# Side-chain changes in a nanobody against lipid A 3-O-deacylase

The site on this archaeal lipid A 3-O-deacylase posed a mixed chemical problem: aromatic rings lay among acidic, basic and amide side chains, across both strands and loops. A binder had to cover nonpolar surface while offering partners to any polar groups it shielded from water.

Target sequence, possibly one domain of the protein: MRKGNIYGKIPKKLPKELFNTIISGNKIKIERIVSKKHKSPKGYWYDQNENEFVMILKGNAELTFIVNKKFKKLKMRKGNYVNIPSHLKHRVDKTSKETVWLAIFY

Starting nanobody: QVQLQESGGGLVQAGGSLRLSCAASEHTISVGALGWFRQAPGKEREFVAAINWSGGNTYYADSVKGRFTISRDNAKRTQYLQMSSLKPEDTAVYYCAAGKFSYRLFYDNAYDYWGQGTQVTVSS

Modelled complex:
């Protein structure tokens, strides 16, 4: 049995985003992500094999997707979620002072 | 149990080339990504390059784009980092890595298996 608190053990200073594995199986991965004003590296668009369900548990963020060769922005706040299908190009353009995410890759 | 072993490190003059190799001790049933990271003295480990196993897409840190090339040999289950136009700033311990998943390949927590590292020293 593994247990924890999604808001626990967050350092005051994060030079880069914090990614904590909660569950790592053969077909599913569950992570907590903590961002403190961090954003995706310049010029990189994520294009991953896995579907990704991601939800904001604290703070806010802005995601940008490439859909039909156009940029589509999505502003997210606490309680918002999005399921990102495999190979949908995306990036994180903004995060708040402390943004806590739950991400599931499947 | 998968173990990764780097080879090909050493001392090279600025402007020179090296090819790093990374071999797995066993076949991995599910490998989604292969990557290289490096750590210079007194600095945090940083992303260098990665390759998505199934699609073959490659990713590079800005500091090495155009100079380094990551590749793989599926038959040998070996990945390579070809380094050219080397600079003193490239001096570091280089680590190979392998992950079961292919998301966010520039982050070290995307990788489940790590090598022990090989030293690359670039003299002026």
């Amino acid at each position: 049995m593994r247990k924890g608190n999604i808001y626990g053990k967050i350092p005051k200073k994060l030079p880069k985003e914090l990614f904590n594995t909660i569950i790592s199986g053969n077909k599913i991965k569950i992570e907590r992500i903590v961002s403190k004003k961090h954003k995706s590296p310049k010029g990189y668009w994520y294009d991953q094999n896995e579907n990704e369900f991601v939800m904001i548990l604290k703070g806010n963020a802005e995601l940008t997707f490439i859909v039909n060769k156009k940029f589509k922005k999505l502003k997210m706040r606490k309680g918002n979620y999005v399921n990102i299908p495999s190979h949908l190009k995306h990036r994180v353009d903004k995060t708040s002072k402390e943004t806590v995410w739950l991400a599931i890759f499947y | 149990q998968v173990q990764l072993q780097e080879s090909g490190g050493g001392l090279v003059q600025a402007g020179g080339s090296l090819r790093l190799s990374c071999a797995a001790s066993e076949h991995t049933i599910s490998v989604g990504a292969l990557g290289w990271f490096r750590q210079a003295p007194g600095k945090e480990r940083e992303f260098v390059a990665a390759i998505n196993w199934s699609g073959g897409n490659t990713y590079y840190a800005d500091s090495v784009k155009g100079r380094f090339t990551i590749s793989r040999d599926n038959a040998k289950r070996t990945q390579y980092l070809q380094m050219s136009s080397l600079k003193p700033e490239d001096t570091a311990v280089y680590y190979c890595a392998a992950g079961k998943f292919s998301y966010r390949l520039f982050y070290d927590n995307a990788y489940d298996y790590w090598g022990q590292g090989t030293q690359v020293t670039v003299s002026s």

All structures and effects were computed rather than measured, with each outcome resting on how a predicted interface was rated. A script chose the changes and applied them to the best design so far, called the template. Numbering is sequential along each chain and follows no antibody scheme.

## Phenylalanine 101 to threonine

This variant ranked about level with the starting design, which remained the template. In CDR3, Phe101 had rested against target Lys27, Ile28, Lys29 and Glu50. Threonine could not be placed reliably, so the contacts left the tie unexplained.

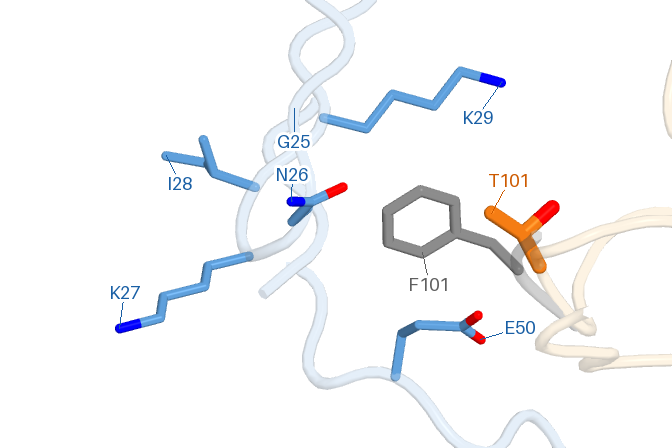
Phenylalanine 101 (gray, old) to threonine (orange, new), with target Lys27, Ile28, Lys29 and Glu50 in blue. Dashes in these pictures mark polar contacts in a single prediction; the text follows the consensus of the predictions, so the two can differ.

## Serine 102 to threonine

The modelled interface improved, and the variant became the template. Threonine kept serine's hydrogen bonds to target Glu50 and the Asn49 backbone, while packing replaced the bond to the Asn49 side chain. Its extra methyl group probably added a snug contact without sacrificing the hydroxyl. Elsewhere, binder Tyr59 gained a hydrogen bond to the target Asp47 backbone, although binder Arg104 approached the like charge of target Lys29.

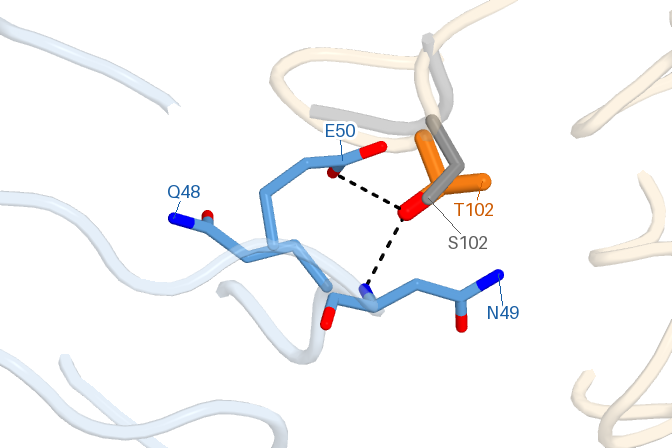
Serine 102 to threonine, beside target Gln48, Asn49 and Glu50.

## Tyrosine 59 to lysine

The ranking hardly moved, and the template stayed. Lysine preserved this CDR2 position's packing against target Tyr44 but lost the bond to the Asp47 backbone, suggesting that bond was dispensable.

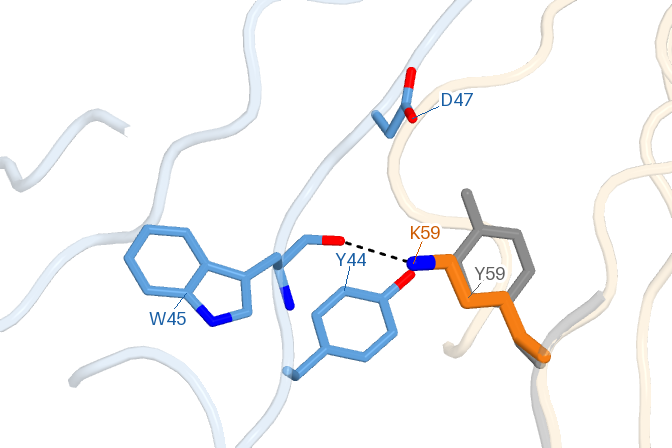
Tyrosine 59 to lysine, near target Tyr44, Trp45 and Asp47.

## Tyrosine 103 to tryptophan

Predicted to bind more weakly, this variant was dropped. Tyrosine had hydrogen-bonded to target Lys29 and Glu31 and also lain against Gln48 and Phe105. Tryptophan had no dependable placement; its double ring may have been too bulky for this partly polar niche.

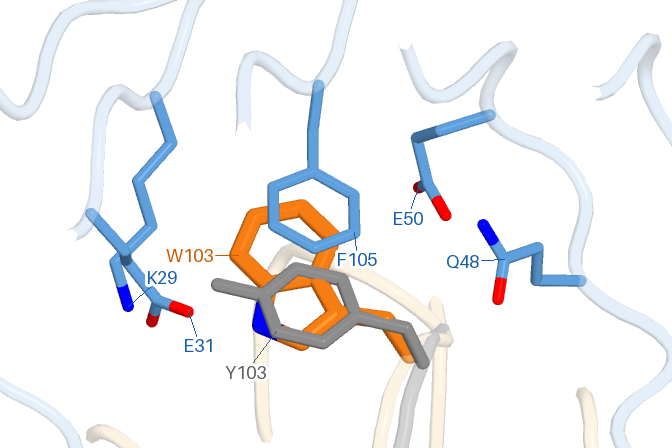
Tyrosine 103 to tryptophan, among target Lys29, Glu31, Gln48 and Phe105.

## Tyrosine 59 to histidine

The modelled interface held steady, so tyrosine was retained. Like lysine, histidine kept contact with target Tyr44 and gave up the Asp47 backbone bond, again suggesting a tolerant position.

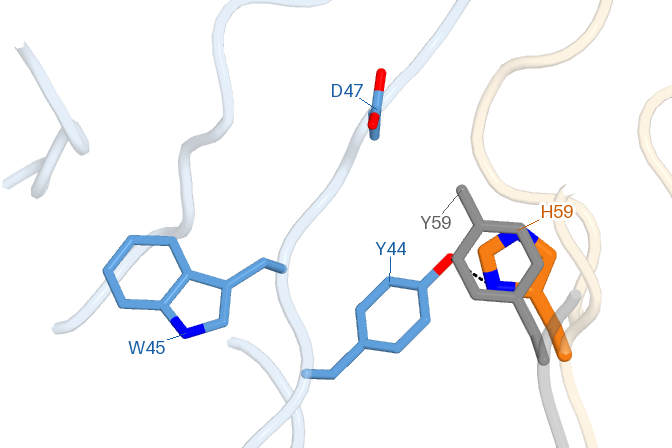
Tyrosine 59 to histidine, with target Tyr44, Trp45 and Asp47.

## Leucine 105 to histidine

This variant ranked lower and was set aside. Binder Leu105 had only grazed target Tyr44, and the histidine's position was uncertain. So slight a contact did not account for the decline.

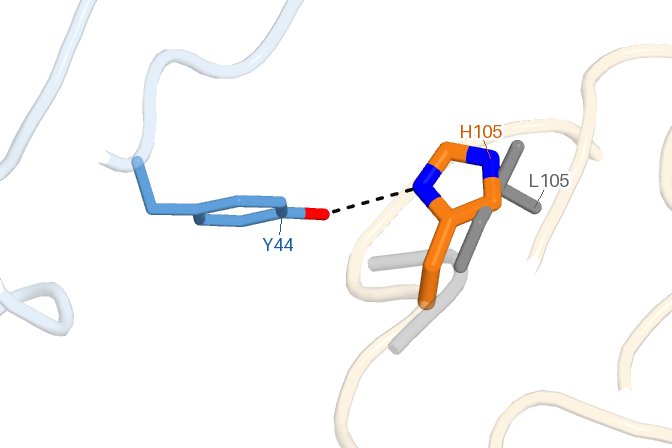
Leucine 105 to histidine, near target Tyr44.

## Tyrosine 59 to arginine and tyrosine 103 to histidine

The pair ranked higher and was carried forward. Arg59 hydrogen-bonded to the target Trp45 backbone in place of tyrosine's contacts. His103 kept the old packing and the bond to target Glu31, though not the bond to Lys29. Binder Phe101 gained packing against target Lys27 and Phe105, and binder Arg104 no longer sat close to target Lys29. Better packing and less repulsion may have helped, but neither change could be credited alone.

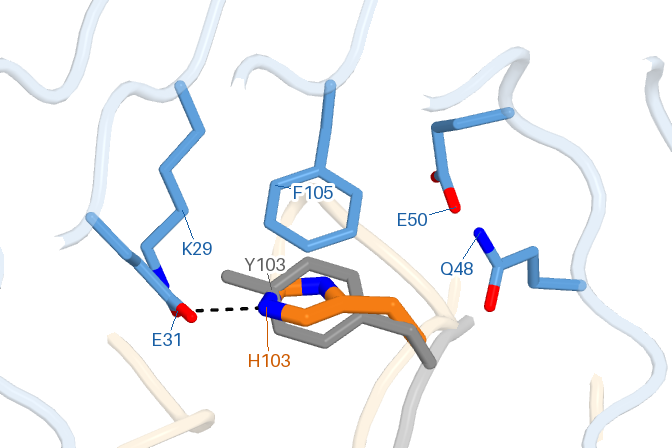
Tyrosine 103 to histidine, among target Lys29, Glu31, Gln48 and Phe105.

## Lysine 100 to leucine and threonine 102 to lysine

The modelled interface deteriorated sharply, and neither change was kept. Lys100 had only skimmed the target around Gly25, whereas Thr102 had bonded to target Asn49 and Glu50. Losing that compact hydroxyl seemed the likelier cause, though the changes were not separated and neither new residue was reliably located.

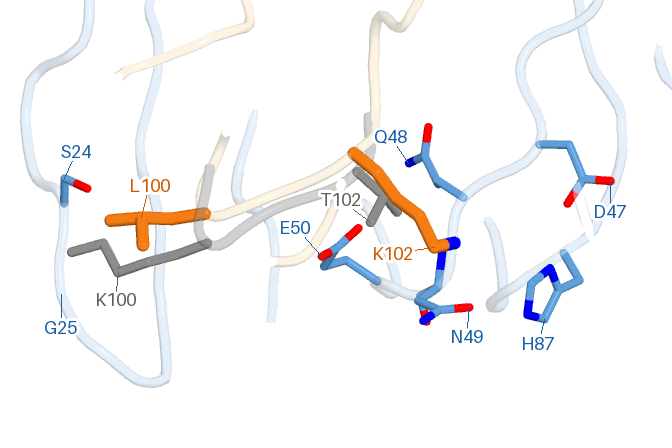
Lysine 100 to leucine and threonine 102 to lysine, with target Ser24, Gly25, Asn49 and Glu50.

## Phenylalanine 106 to isoleucine

This variant was predicted to bind more tightly and became the template. Isoleucine packed against target Tyr44 as phenylalanine had. Binder Arg104 gained a hydrogen bond to target Tyr46, while binder His103 lost packing against target Glu31. The smaller hydrophobic side chain perhaps let neighbouring residues settle better.

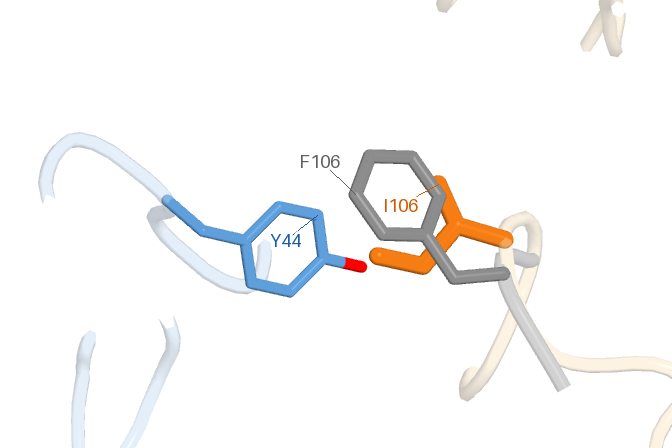
Phenylalanine 106 to isoleucine, beside target Tyr44.

## Isoleucine 29 to valine, lysine 100 to arginine and asparagine 109 to valine

The combination ranked far lower and was discarded. Binder Ile29 had made no lasting contact, Lys100 had bonded to the target Gly25 backbone, and Asn109 had leaned on target Phe19. Without a trustworthy arrangement for the new residues, the contacts could not identify the cause.

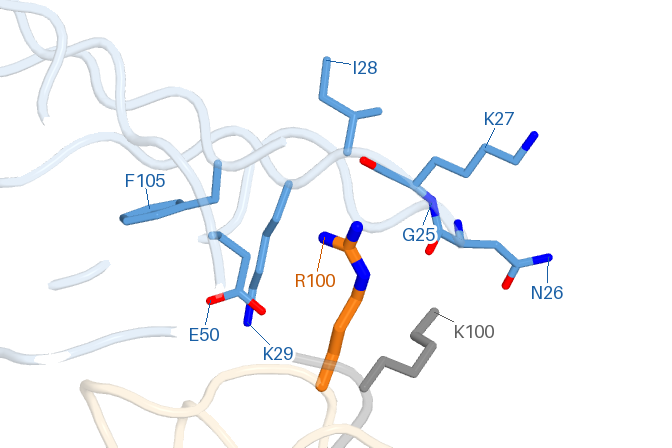
Lysine 100 to arginine, with the variant overlaid on the template's pose near target Gly25, Asn26 and Lys27.

## Threonine 102 to tryptophan, asparagine 109 to histidine and aspartate 112 to glutamate

Much weaker binding was predicted, so the template stood. Asn109 had packed against target Phe19, and Asp112 had brushed target Ser24. No replacement was placed with confidence, but a bulky indole at 102 plausibly disrupted the close fit against target Asn49 and Glu50.

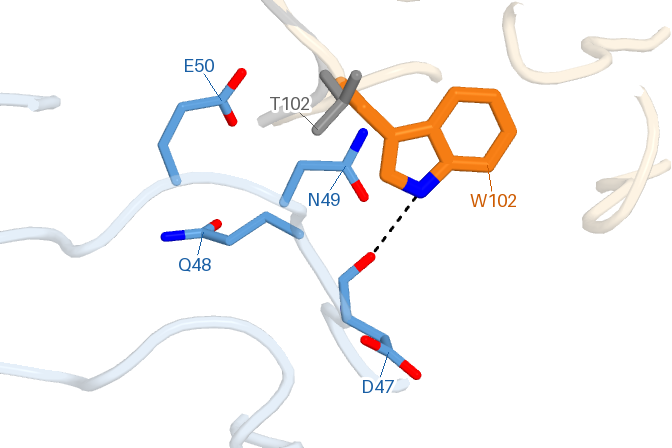
Threonine 102 to tryptophan, with target Asp47, Gln48, Asn49 and Glu50.

## Asparagine 57 to phenylalanine, phenylalanine 101 to tyrosine, threonine 102 to lysine and aspartate 112 to threonine

The modelled interface deteriorated greatly, and the variant was rejected. Binder Asn57 and Asp112 had been marginal contacts, while Phe101 and Thr102 had been closely engaged. The new geometry was unresolved. A large residue at 102 again accompanied a steep fall, although never as the only change.

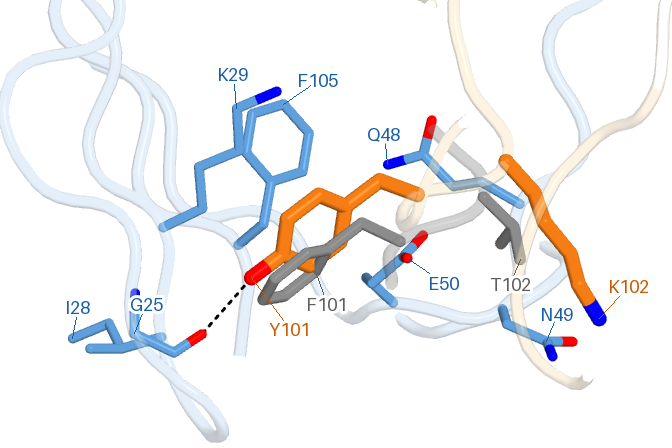
Phenylalanine 101 to tyrosine and threonine 102 to lysine, near target Ile28, Lys29, Asn49 and Glu50.

## Serine 54 to lysine

Predicted binding was essentially unchanged, and serine stayed in the template. Its hydrogen bond to target Asn49 gave way to a glancing contact, suggesting the bond contributed little.

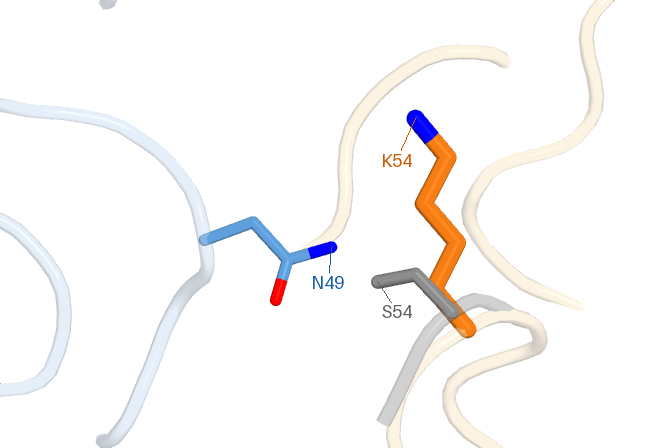
Serine 54 to lysine, beside target Asn49.

## Histidine 103 to lysine and isoleucine 106 to phenylalanine

This variant roughly tied with the template and was not adopted. Lys103 exchanged the bond to target Glu31 for a salt bridge with Glu52 and a hydrogen bond to His90. Phe106 still met target Tyr44, but binder Arg104 lost its bond to target Tyr46. Lysine's new partners may have offset the return to phenylalanine.

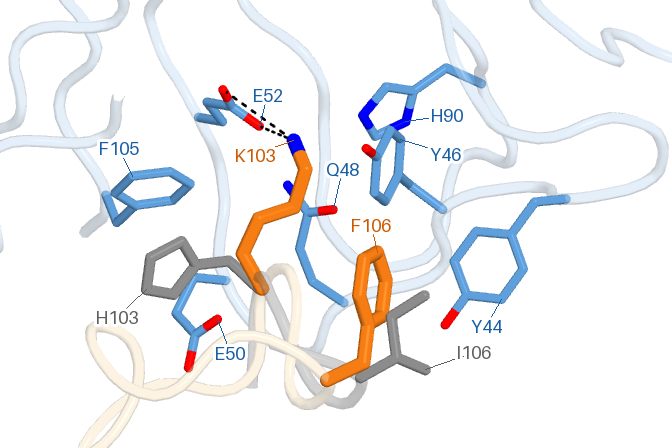
Histidine 103 to lysine and isoleucine 106 to phenylalanine, with target Tyr44, Tyr46, Glu52 and His90.

## Lysine 100 to arginine, phenylalanine 101 to leucine and threonine 102 to serine

These changes ranked much lower and were abandoned. Arg100 added a hydrogen bond to target Ser24, but Leu101 lost phenylalanine's contacts with target Lys27, Ile28 and Phe105, and Ser102 no longer packed against target Asn49. The lost packing probably outweighed the polar gains.

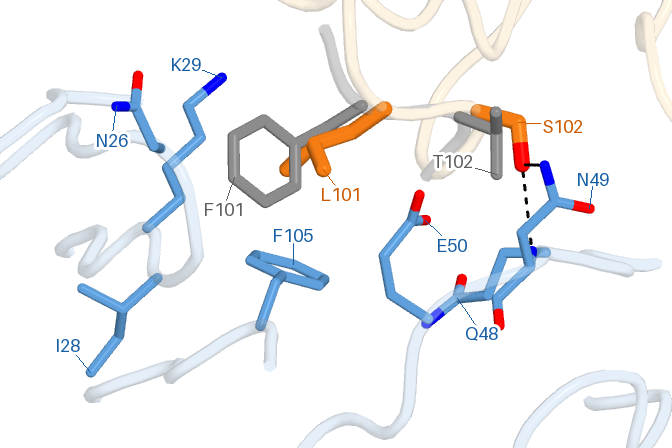
Phenylalanine 101 to leucine and threonine 102 to serine, among target Ile28, Lys29, Asn49, Glu50 and Phe105.

## Glycine 32 to lysine, serine 54 to lysine, lysine 100 to arginine and tyrosine 107 to tryptophan

The modelled interface improved, and all four changes entered the template. Where tyrosine had met only target Phe19, the broader Trp107 also covered Pro41, Tyr44 and Tyr46. Arg100 kept the bond to the target Gly25 backbone and added bonds to Ser24 and Asn26, as suits a guanidinium group with several donors. Both new lysines made only faint contact with target Asn49. Trp107 and Arg100 seemed the likeliest contributors, but neither was tested alone.

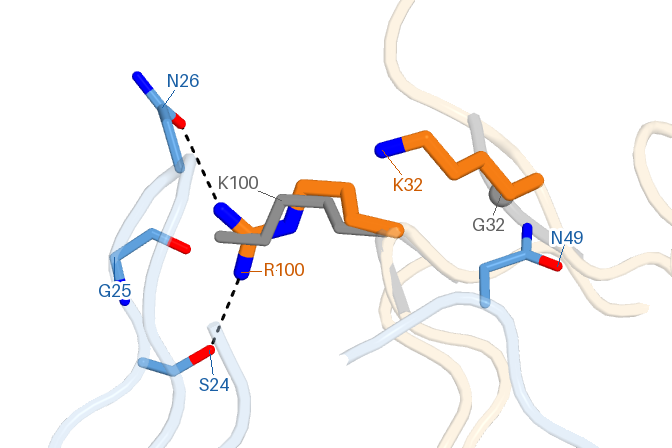
Lysine 100 to arginine and glycine 32 to lysine, with target Ser24, Gly25, Asn26 and Asn49.

## Isoleucine 29 to valine, tryptophan 53 to leucine and alanine 110 to glycine

Tighter binding was predicted, making this the new template. Binder positions 29 and 53 had no persistent target contact before or after, and position 110 still only brushed target Lys29. Binder Lys54 now packed against target Asn49, while Phe101 lost contact with target Phe105. These shifts did not clearly explain the gain, which may have been indirect.

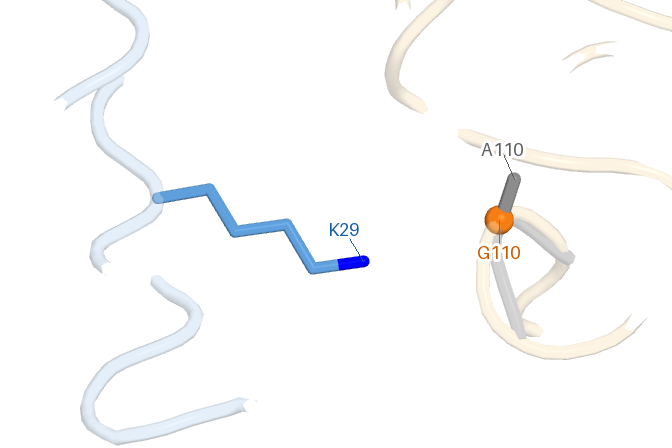
Alanine 110 to glycine, near target Lys29.

## The resulting nanobody and the target's preferences

That last template was the best overall, ranking far higher than the start, with a confidently predicted interface.

Final sequence: QVQLQESGGGLVQAGGSLRLSCAASEHTVSVKALGWFRQAPGKEREFVAAINLKGGNTRYADSVKGRFTISRDNAKRTQYLQMSSLKPEDTAVYYCAAGRFTHRLIWDNGYDYWGQGTQVTVSS

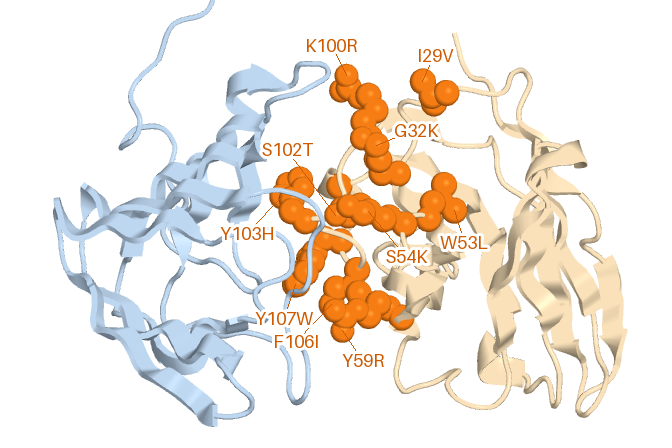
The final complex, with the target pale blue, the binder pale orange and side chains that differ from the start as orange spheres.

The predictions favored an interface carried mainly by CDR3. At its centre, they preferred a broad phenylalanine at binder position 101 against target Lys27 to Lys29, although the early threonine tie left its necessity uncertain. Position 102 suited threonine, which both packed and hydrogen-bonded at target Asn49 and Glu50. Position 103 accepted tyrosine, histidine or lysine, each able to reach a target carboxylate.

Around this centre, the favored design paired binder Arg104 with target Glu31 and Tyr46, and binder Arg100 with target Ser24 to Asn26. It covered the target's aromatic patch with a compact hydrophobic residue at 106 and a wide ring at 107. Binder positions 54 and 59 tolerated the alternatives tried.

The predictions disfavored tryptophan at binder position 103 and histidine at 105. They also disfavored combinations that put a large residue at 102, trimmed 101 and 102 together, or replaced Asn109 beside target Phe19.